# Redesigning a nanobody against a Sphingomonas response regulator

Our target was a response regulator from Sphingomonas.

Target sequence: MTVPIRILVVDDSMTIRAMLETVFAREPGVKVVGVASSAEEAERMIDQFRPSVVTVDIAMPGMDGLALLDRLVAEGQTHVVMLSSHTESAIESLGRGAVGFFDKRRILSDAKGLVQLIRRAARGSIARNPILS

Starting nanobody, numbered sequentially along the chain: QVQLQESGGGLVQAGGSLRLSCAASGRISSDFFMGWFRQAPGKEREFVAAVNVSNGSTYNADSVKGRFTISRDNAKNTVSLQMNSLKPEDTAVYYCAAIDFDPTSGKSKDYWGQGTQVTVSS

Predicted structure:
Amino acid sequence: MTVPIRILVVDDSMTIRAMLETVFAREPGVKVVGVASSAEEAERMIDQFRPSVVTVDIAMPGMDGLALLDRLVAEGQTHVVMLSSHTESAIESLGRGAVGFFDKRRILSDAKGLVQLIRRAARGSIARNPILS
Amino acid sequence: QVQLQESGGGLVQAGGSLRLSCAASGRISSDFFMGWFRQAPGKEREFVAAVNVSNGSTYNADSVKGRFTISRDNAKNTVSLQMNSLKPEDTAVYYCAAIDFDPTSGKSKDYWGQGTQVTVSS
């Protein structure tokens, strides 16, 4: 029995959220447990669903995706993969503690690469380092 | 600002075919997707298919794979959805959508058509 990787998708675009849900629904061992259109909704859903991976859009109206990244990294309860069409943001996102970065423009052409990135992100703390102390 | 014009909906018997078309006009950046969503009464909107208009990459939902084909027109920002082997569960309002990626801000901007009704009778 395997526990699926539990994903929360945070993006203000209804179309992007739906595409991501469709991509992940095809894949065994992953499950989208929620979709959020704002930081406030994302925070409530993280408390409720305790996802192991959160995908966060950097450029959301009314929300700073990098600020949400900083909060989630500080809390240490989930791994963050940043999504953006601004690939210049990758170094900053990873430097702030994102475990991955993916170019939203490649969702259709590289859906498998996205899924692989999610699987790597989820293997971080839980897969490598169960609580020993 | 992008405007989307849909056409091709209607009533068809199960097993039949329809072709939907959607034309985009207005200012669009060089990176954008176009696609189709659908919404049946009492259900949430469901992704059907999309294409990256710049490079032709496509993605179809599993529920329509093998029956629906999305395509683009190289000369214009126009996409079509060929729907074959239609089933009663395909009955829905079909919405054309476009996602424009603003090169300056990196924001994704959604655009939607008004929707066109597809009704598949048994």
């Amino acid at each position: 029995m395997t526990v699926p990787i539990r994903i929360l998708v945070v993006d203000d675009s209804m179309t992007i959220r739906a595409m991501l849900e469709t991509v992940f629904a095809r894949e065994p061992g992953v499950k989208v447990v929620g979709v959020a259109s704002s930081a406030e909704e994302a925070e409530r859903m993280i408390d409720q669903f305790r996802p192991s991976v959160v995908t966060v859009d950097i450029a959301m109206p009314g929300m700073d995706g990098l600020a949400l990244l900083d909060r989630l990294v500080a809390e240490g309860q989930t791994h963050v993969v940043m999504l953006s069409s601004h690939t210049e943001s990758a170094i900053e996102s990873l430097g702030r503690g994102a475990v991955g970065f993916f170019d939203k423009r490649r969702i259709l052409s590289d859906a498998k690469g996205l899924v692989q990135l999610i699987r790597r992100a989820a293997r971080g703390s839980i897969a490598r380092n169960p609580i020993l102390s | 600002q992008v405007q989307l014009q849909e056409s091709g909906g209607g009533l068809v018997q199960a097993g039949g075919s329809l072709r939907l078309s959607c034309a985009a006009s207005g200012r669009i950046s060089s990176d954008f997707f176009m696609g189709w969503f659908r919404q049946a009464p009492g259900k949430e909107r469901e992704f059907v298919a999309a294409v990256n208009v710049s490079n032709g990459s496509t993605y179809n939902a599993d529920s329509v794979k093998g029956r629906f084909t999305i395509s683009r027109d190289n000369a214009k920002n126009t996409v079509s959805l060929q729907m074959n082997s239609l089933k009663p569960e395909d009955t829905a309002v079909y919405y054309c959508a476009a996602i424009d990626f603003d090169p300056t801000s990196g924001k994704s901007k959604d655009y939607w058509g008004q929707g066109t009704q597809v009704t598949v009778s048994s």

The structures and binding effects you will meet here, however plausible, were computed rather than measured.

## 1. F33I, S105R and S108T

We begin with F33I, S105R and S108T, which together underperformed in silico, so the starting nanobody remained our template. In CDR1, Phe33 had rested against the target's Met19, Arg105 and Leu108, and the smaller isoleucine no longer reached that arginine. In CDR3, the new arginine paired with target Asp64 and Thr108 kept a hydrogen bond to target Lys104, but a backbone bond to target Ser85 disappeared. The losses apparently outweighed the new salt bridge.

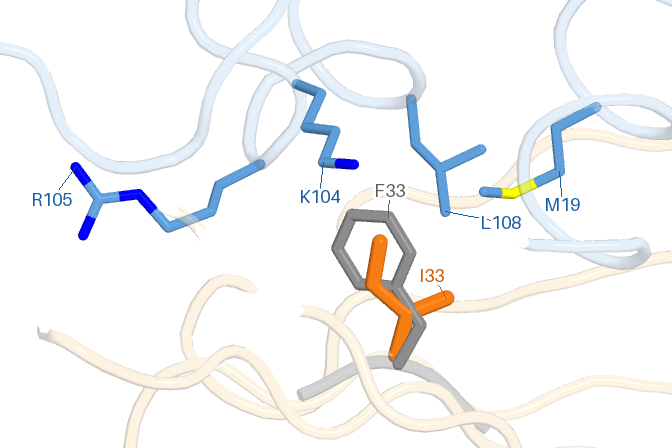
F33I beside target Met19, Arg105 and Leu108, with the old side chain gray, the new one orange and target residues blue. The close-ups each come from a single predicted structure, whose polar contacts are dashed; only those that persist from model to model count as bonds in the text.

## 2. D31T, I99L and S105T

The mutations D31T, I99L and S105T were predicted to be harmless but no improvement, and the template stayed. Binder position 31 gave up its salt bridge to target Arg105, although neighboring Phe32 now leaned on that residue. In CDR3, leucine covered the target's helical Thr15 and Ile16 as isoleucine had, and Thr105 remained peripheral.

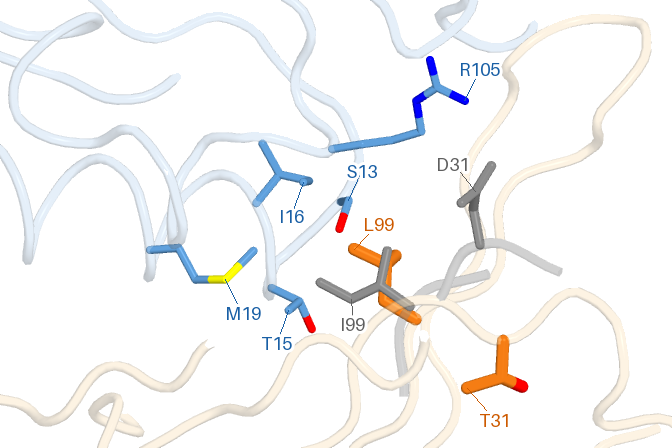
I99L and D31T with target Thr15, Ile16 and Arg105.

## 3. N55D and S108D

Next came N55D and S108D, a pair predicted to stabilize the complex. In CDR3, Asp108 turned serine's hydrogen bond with target Lys104 into a salt bridge and also bonded to target Ser85. Asp55, in CDR2, only grazed target Ser109. Giving the lysine a charged partner seems the likelier explanation, though neither mutation was tested alone. Both entered the template.

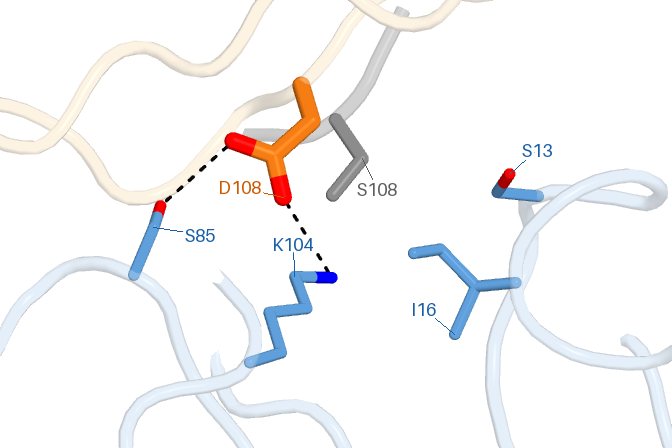
S108D among target Ser13, Ile16, Ser85 and Lys104.

## 4. S57N, A97P and S105F

Combining S57N, A97P and S105F was predicted to be very harmful, and none was kept. The nanobody shifted: its residue 57, in CDR2, left target Leu108 and Ser109 for Arg26, while its Asp31 and Phe33 both let go of target Arg105. In CDR3, Phe105 found no lasting partner. Pro97 hardly met the target, but proline restricts the backbone and may have disturbed the loop's base.

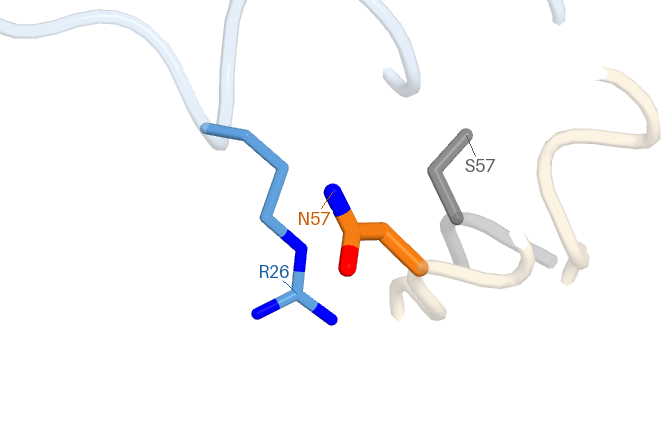
S57N near target Arg26, with the old binder laid onto the new pose.

## 5. F33I, F101E and S105T

The mutant carrying F33I, F101E and S105T underperformed the template in silico and was dropped. Ile33 held only target Met19. In CDR3, Phe101 had spread across target Ile16, Ser85, Lys104 and Arg105, whereas glutamate offered just a hydrogen bond to His86. Binder Thr105 made no persistent contact. Removing both rings probably cost more packing than that polar contact repaid.

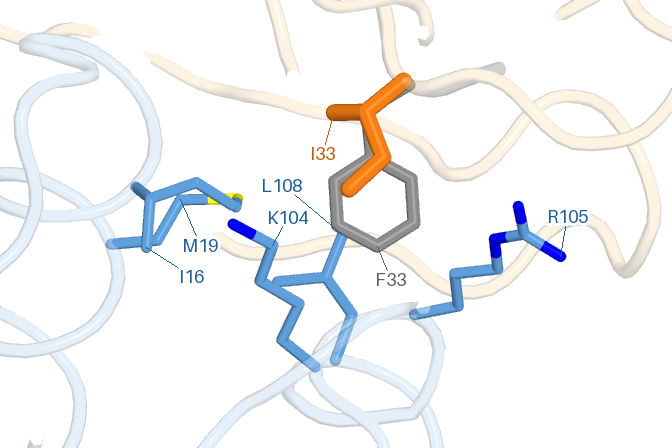
F33I with target Ile16, Met19, Arg105 and Leu108.

## 6. A97V, I99N and T104R

Together, the CDR3 mutations A97V, I99N and T104R were predicted to be helpful, and this mutant became the template. Asn99 preserved isoleucine's packing against target Thr15 and Ile16 while adding a hydrogen bond to Ser13, so an amide plausibly suited this partly polar spot. Val97 still only brushed target Thr15, and Arg104 lost threonine's backbone bond to target His86. Elsewhere, binder Asp55 gained a bond to target Ser109. We cannot credit any mutation individually.

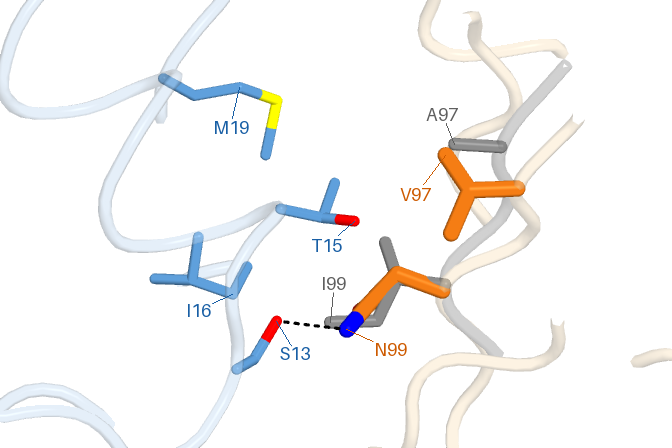
I99N and A97V beside target Ser13, Thr15 and Ile16.

## 7. F33D, G106N and K107S

F33D, G106N and K107S were predicted to destabilize the complex greatly, leaving the template unchanged. Phe33 had nestled among target Ile16, Met19, Arg105 and Leu108; aspartate merely skimmed the methionine and leucine and formed no salt bridge. In CDR3, Ser107 lost lysine's contact with target Ala59, which Asn106 scarcely reached. Both loops thus seem to have surrendered packing for little return.

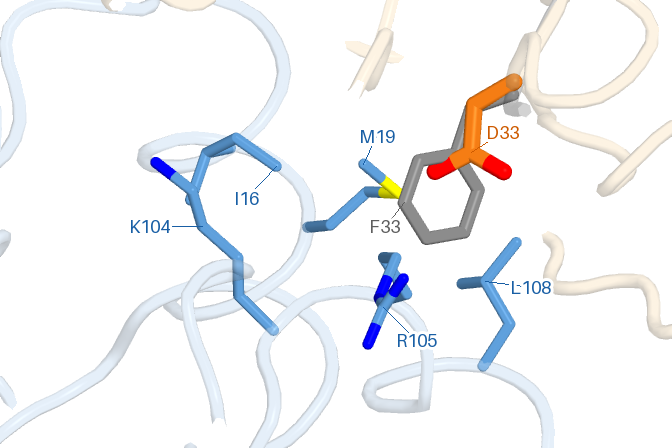
F33D among target Ile16, Met19, Arg105 and Leu108.

## 8. F33L, Y59R and K107Q

With F33L, Y59R and K107Q, the predicted effect was neutral, and the template stood. Leu33 made only glancing contacts, while Gln107 still lay against target Ala59. In CDR2, Arg59 kept tyrosine's contacts with target Thr22 and Val23, lost Leu108 and Ala111, and brought a positive charge close to Arg26. You might have expected a penalty, and the contacts do not explain its absence.

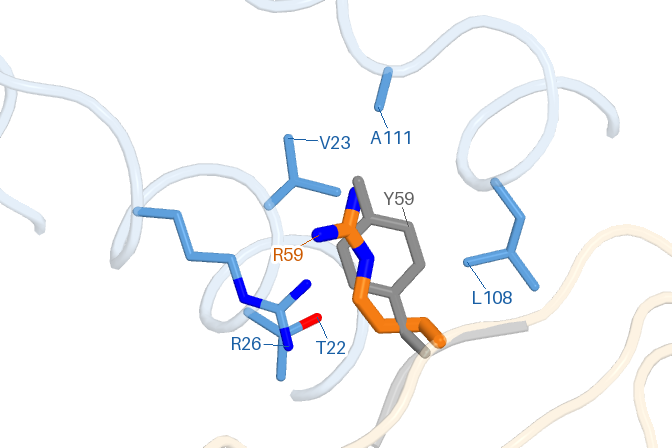
Y59R with target Thr22, Val23, Arg26, Leu108 and Ala111.

## 9. F33D, K107R and K109R

The combination of F33D, K107R and K109R outperformed the template in silico and replaced it. This time Asp33 formed a salt bridge with target Arg105 while touching Met19, and binder Asn99 hydrogen-bonded to the same arginine. Arg107 kept target Ala59, extended to Pro61 and paired with Asp12. Binder Arg109, like the lysine before it, had no steady partner.

Notice that F33D also appeared in mutant 7, with the opposite outcome. Its value apparently depended on its companions, perhaps because a well-anchored CDR3 helped the salt bridge form.

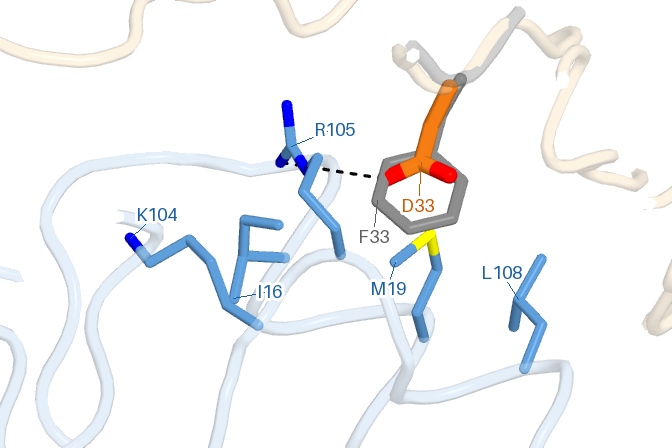
F33D beside target Met19, Lys104, Arg105 and Leu108.

## 10. D33I, N99L and D108T

D33I, N99L and D108T were predicted to be harmful and were not retained. Ile33 gained target Leu108 but forfeited the bridge to Arg105. Leu99 packed as asparagine had, without its hydrogen bonds, and Thr108 reduced the bridge with target Lys104 to a hydrogen bond. Binder Arg107 also lost target Asp12. Extra nonpolar contact seemed a poor substitute for this polar network.

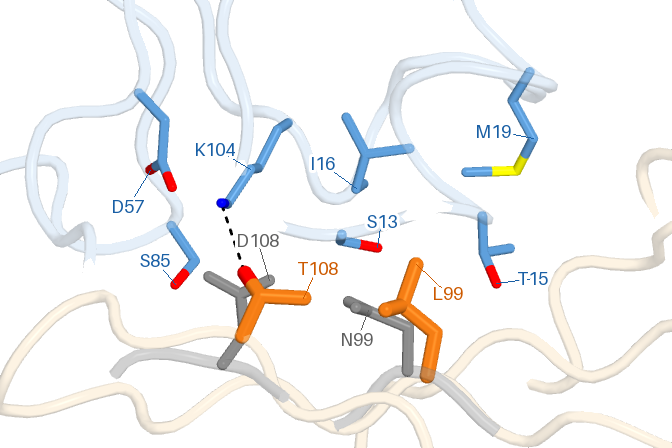
N99L and D108T with target Ser13, Thr15, Ile16 and Lys104.

## 11. R107V, D108E and D110H

Changing CDR3 with R107V, D108E and D110H was predicted to destabilize the complex severely, so the template was kept. The old residues had bridged to target Asp12 and Lys104 and hydrogen-bonded to the stretch from Ser13 to Thr15. The mutant could not be placed reliably, so we cannot describe its contacts, only suspect that too many anchors changed at once.

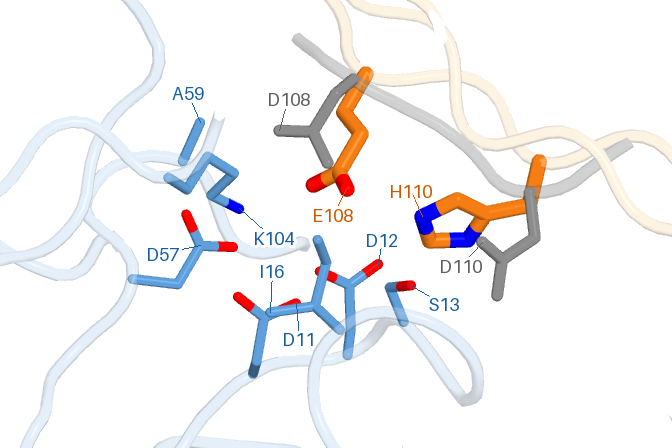
D108E and D110H near target Asp12, Ser13, Asp57 and Lys104, with the mutant laid onto the earlier pose.

## 12. D55F, Y59W and D110L

The mutant with D55F, Y59W and D110L underperformed badly in silico and was discarded. It sat differently, with Phe55 on target His86, Trp59 on target Thr87 through Ser89, and Leu110 on target Leu94. In the template, Asp55 had paired with target Arg106, and Asp110 had accepted backbone hydrogen bonds from target Met14 and Thr15. Hydrophobic side chains can do neither, which may explain the move.

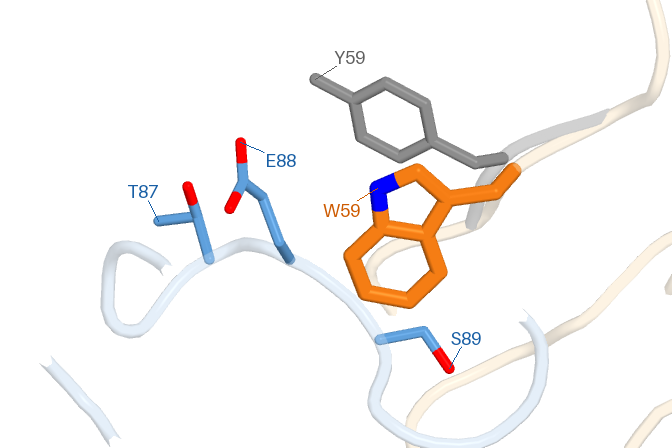
Y59W near target Thr87, Glu88 and Ser89, with the old binder laid onto the new pose.

## 13. D33W, Y59W and D110T

D33W, Y59W and D110T were predicted to be strongly harmful, and the template remained. Trp59 reproduced tyrosine's contacts, so suspicion falls more on its companions. Trp33 covered target Thr15, Met19 and Leu108 but could not bridge to Arg105. Thr110 held target Thr15 yet lost Ser13 and the backbone bonds. The start of a helix exposes backbone amides, which aspartate probably satisfied better.

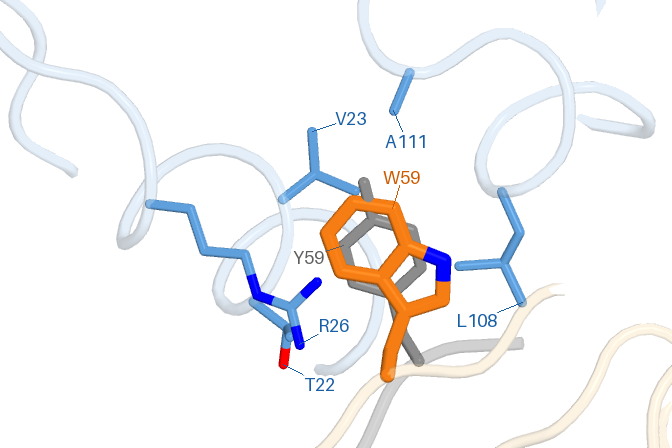
Y59W among target Thr22, Val23, Arg26, Leu108 and Ala111.

## 14. Y59E, G106R and R107L

Introducing Y59E, G106R and R107L was predicted to destabilize the complex, and the mutations were set aside. Glu59 gained a salt bridge to target Arg26 but shed most of tyrosine's packing. Leu107 retained target Ala59 while losing Asp12 and Pro61, and the binder's new Arg106 stayed marginal. Binder Asp33 also lost its bridge to target Arg105. The new charge pair evidently did not cover these losses.

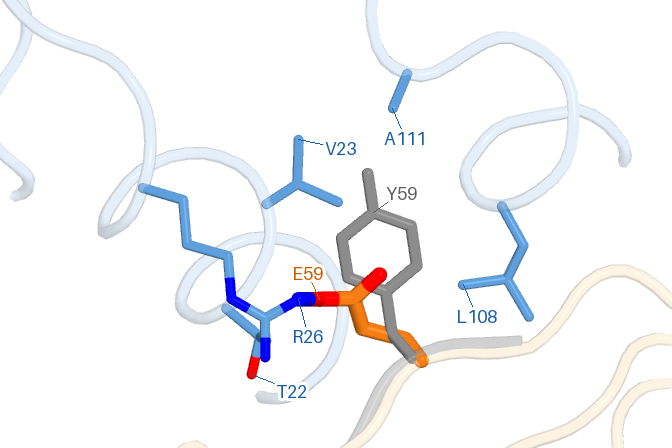
Y59E beside target Thr22, Val23 and Arg26.

## 15. V51I, G106Y and R107S

In silico, V51I, G106Y and R107S underperformed by a wide margin and were not adopted. Ile51 in CDR2 and Tyr106 in CDR3 made only faint contact, like their predecessors. Ser107 touched target Pro61 but lost Asp12 and Ala59. Again the binder's Asp33 and Asn99 lost bonds to target Arg105, suggesting that binder Arg107 had supported that network indirectly.

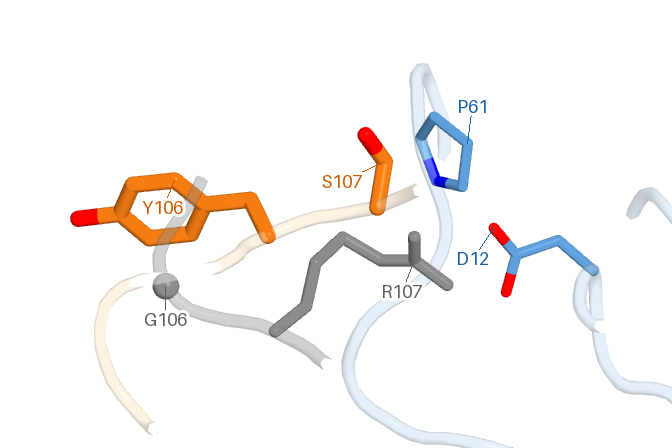
R107S and G106Y near target Asp12 and Pro61, with the old binder laid onto the new pose.

## 16. D33E, N52V and N99Y

The set D33E, N52V and N99Y was predicted to be highly harmful, and none was carried forward. Glu33 kept the charge but not the bridge to target Arg105, so geometry probably mattered too. In CDR2, Val52 traded a hydrogen bond to that arginine's backbone for contact with target Leu108. The bulky Tyr99 bonded to target Lys104 in place of Ser13 and Arg105.

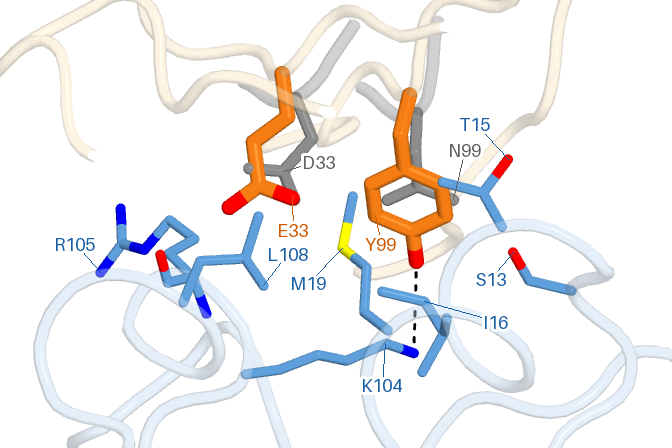
N99Y and D33E with target Ser13, Met19, Lys104 and Arg105.

## 17. F32Y, N52D and N99A

F32Y, N52D and N99A were predicted to destabilize the complex sharply, and the template held. In CDR1, Tyr32 lost a slight contact with target Arg105. Asp52 lost the bond to that arginine's backbone, and Ala99 kept only packing against target Thr15. Binder Asp31 took over from Asp33 in bridging to the arginine, apparently too little to replace the asparagines' hydrogen bonds.

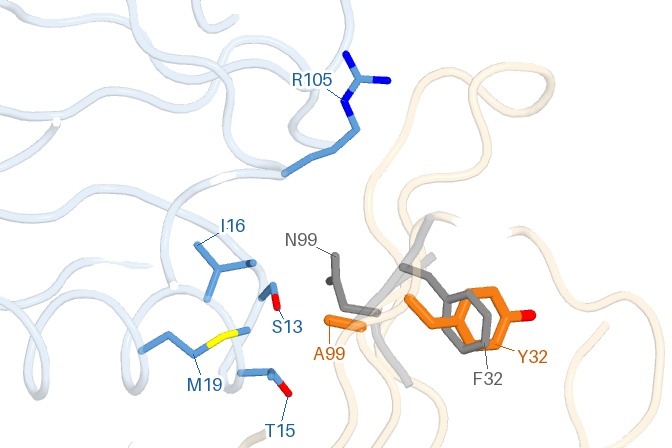
N99A and F32Y with target Ser13, Thr15, Ile16 and Arg105.

## The resulting design

The best design overall was mutant 9, which far outperformed the starting nanobody in silico and had a confidently predicted interface. It carried F33D, N55D, A97V, I99N, T104R, K107R, S108D and K109R.

Final sequence: QVQLQESGGGLVQAGGSLRLSCAASGRISSDFDMGWFRQAPGKEREFVAAVNVSDGSTYNADSVKGRFTISRDNAKNTVSLQMNSLKPEDTAVYYCVANDFDPRSGRDRDYWGQGTQVTVSS

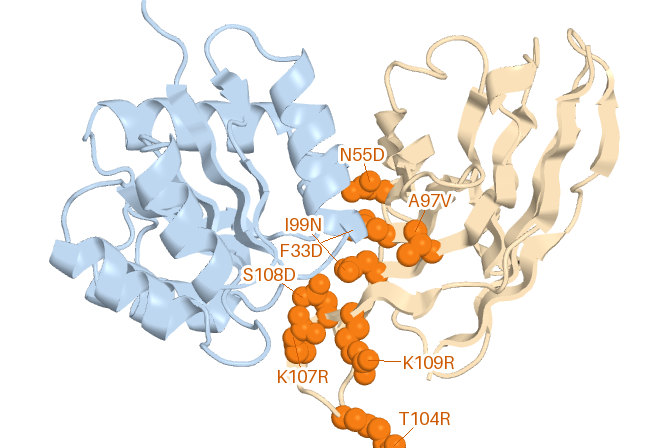
The whole final complex, with the target pale blue, the binder pale orange and side chains that differ from the start as orange spheres.

## What this target wants from a binder

So what did the predictions favor? Because mutations came in groups, these lessons are inferences. The main one is matched charge: binder Asp33 facing target Arg105, Asp31 and Asp55 facing target Arg106, Asp108 facing target Lys104, and Arg107 reaching target Asp12. Compact hydrogen-bonding residues completed the network, with the binder's Asn52 and Asn99 holding target Arg105 and its Asp110 capping the target helix at Met14 and Thr15.

Aromatic packing accompanied those polar contacts. The nanobody's framework residues Phe37, Phe47 and Trp112 lined that helix, and its Tyr59 spanned target Thr22, Val23, Arg26, Leu108 and Ala111, although arginine was tolerated at position 59 in one combination.

The predictions argued against replacing binder Asp110, putting short or hydrophobic residues at 107, or exchanging Asn99 for a nonpolar or bulky side chain. They favored giving up the ring at binder position 33 for aspartate only where a salt bridge formed in return.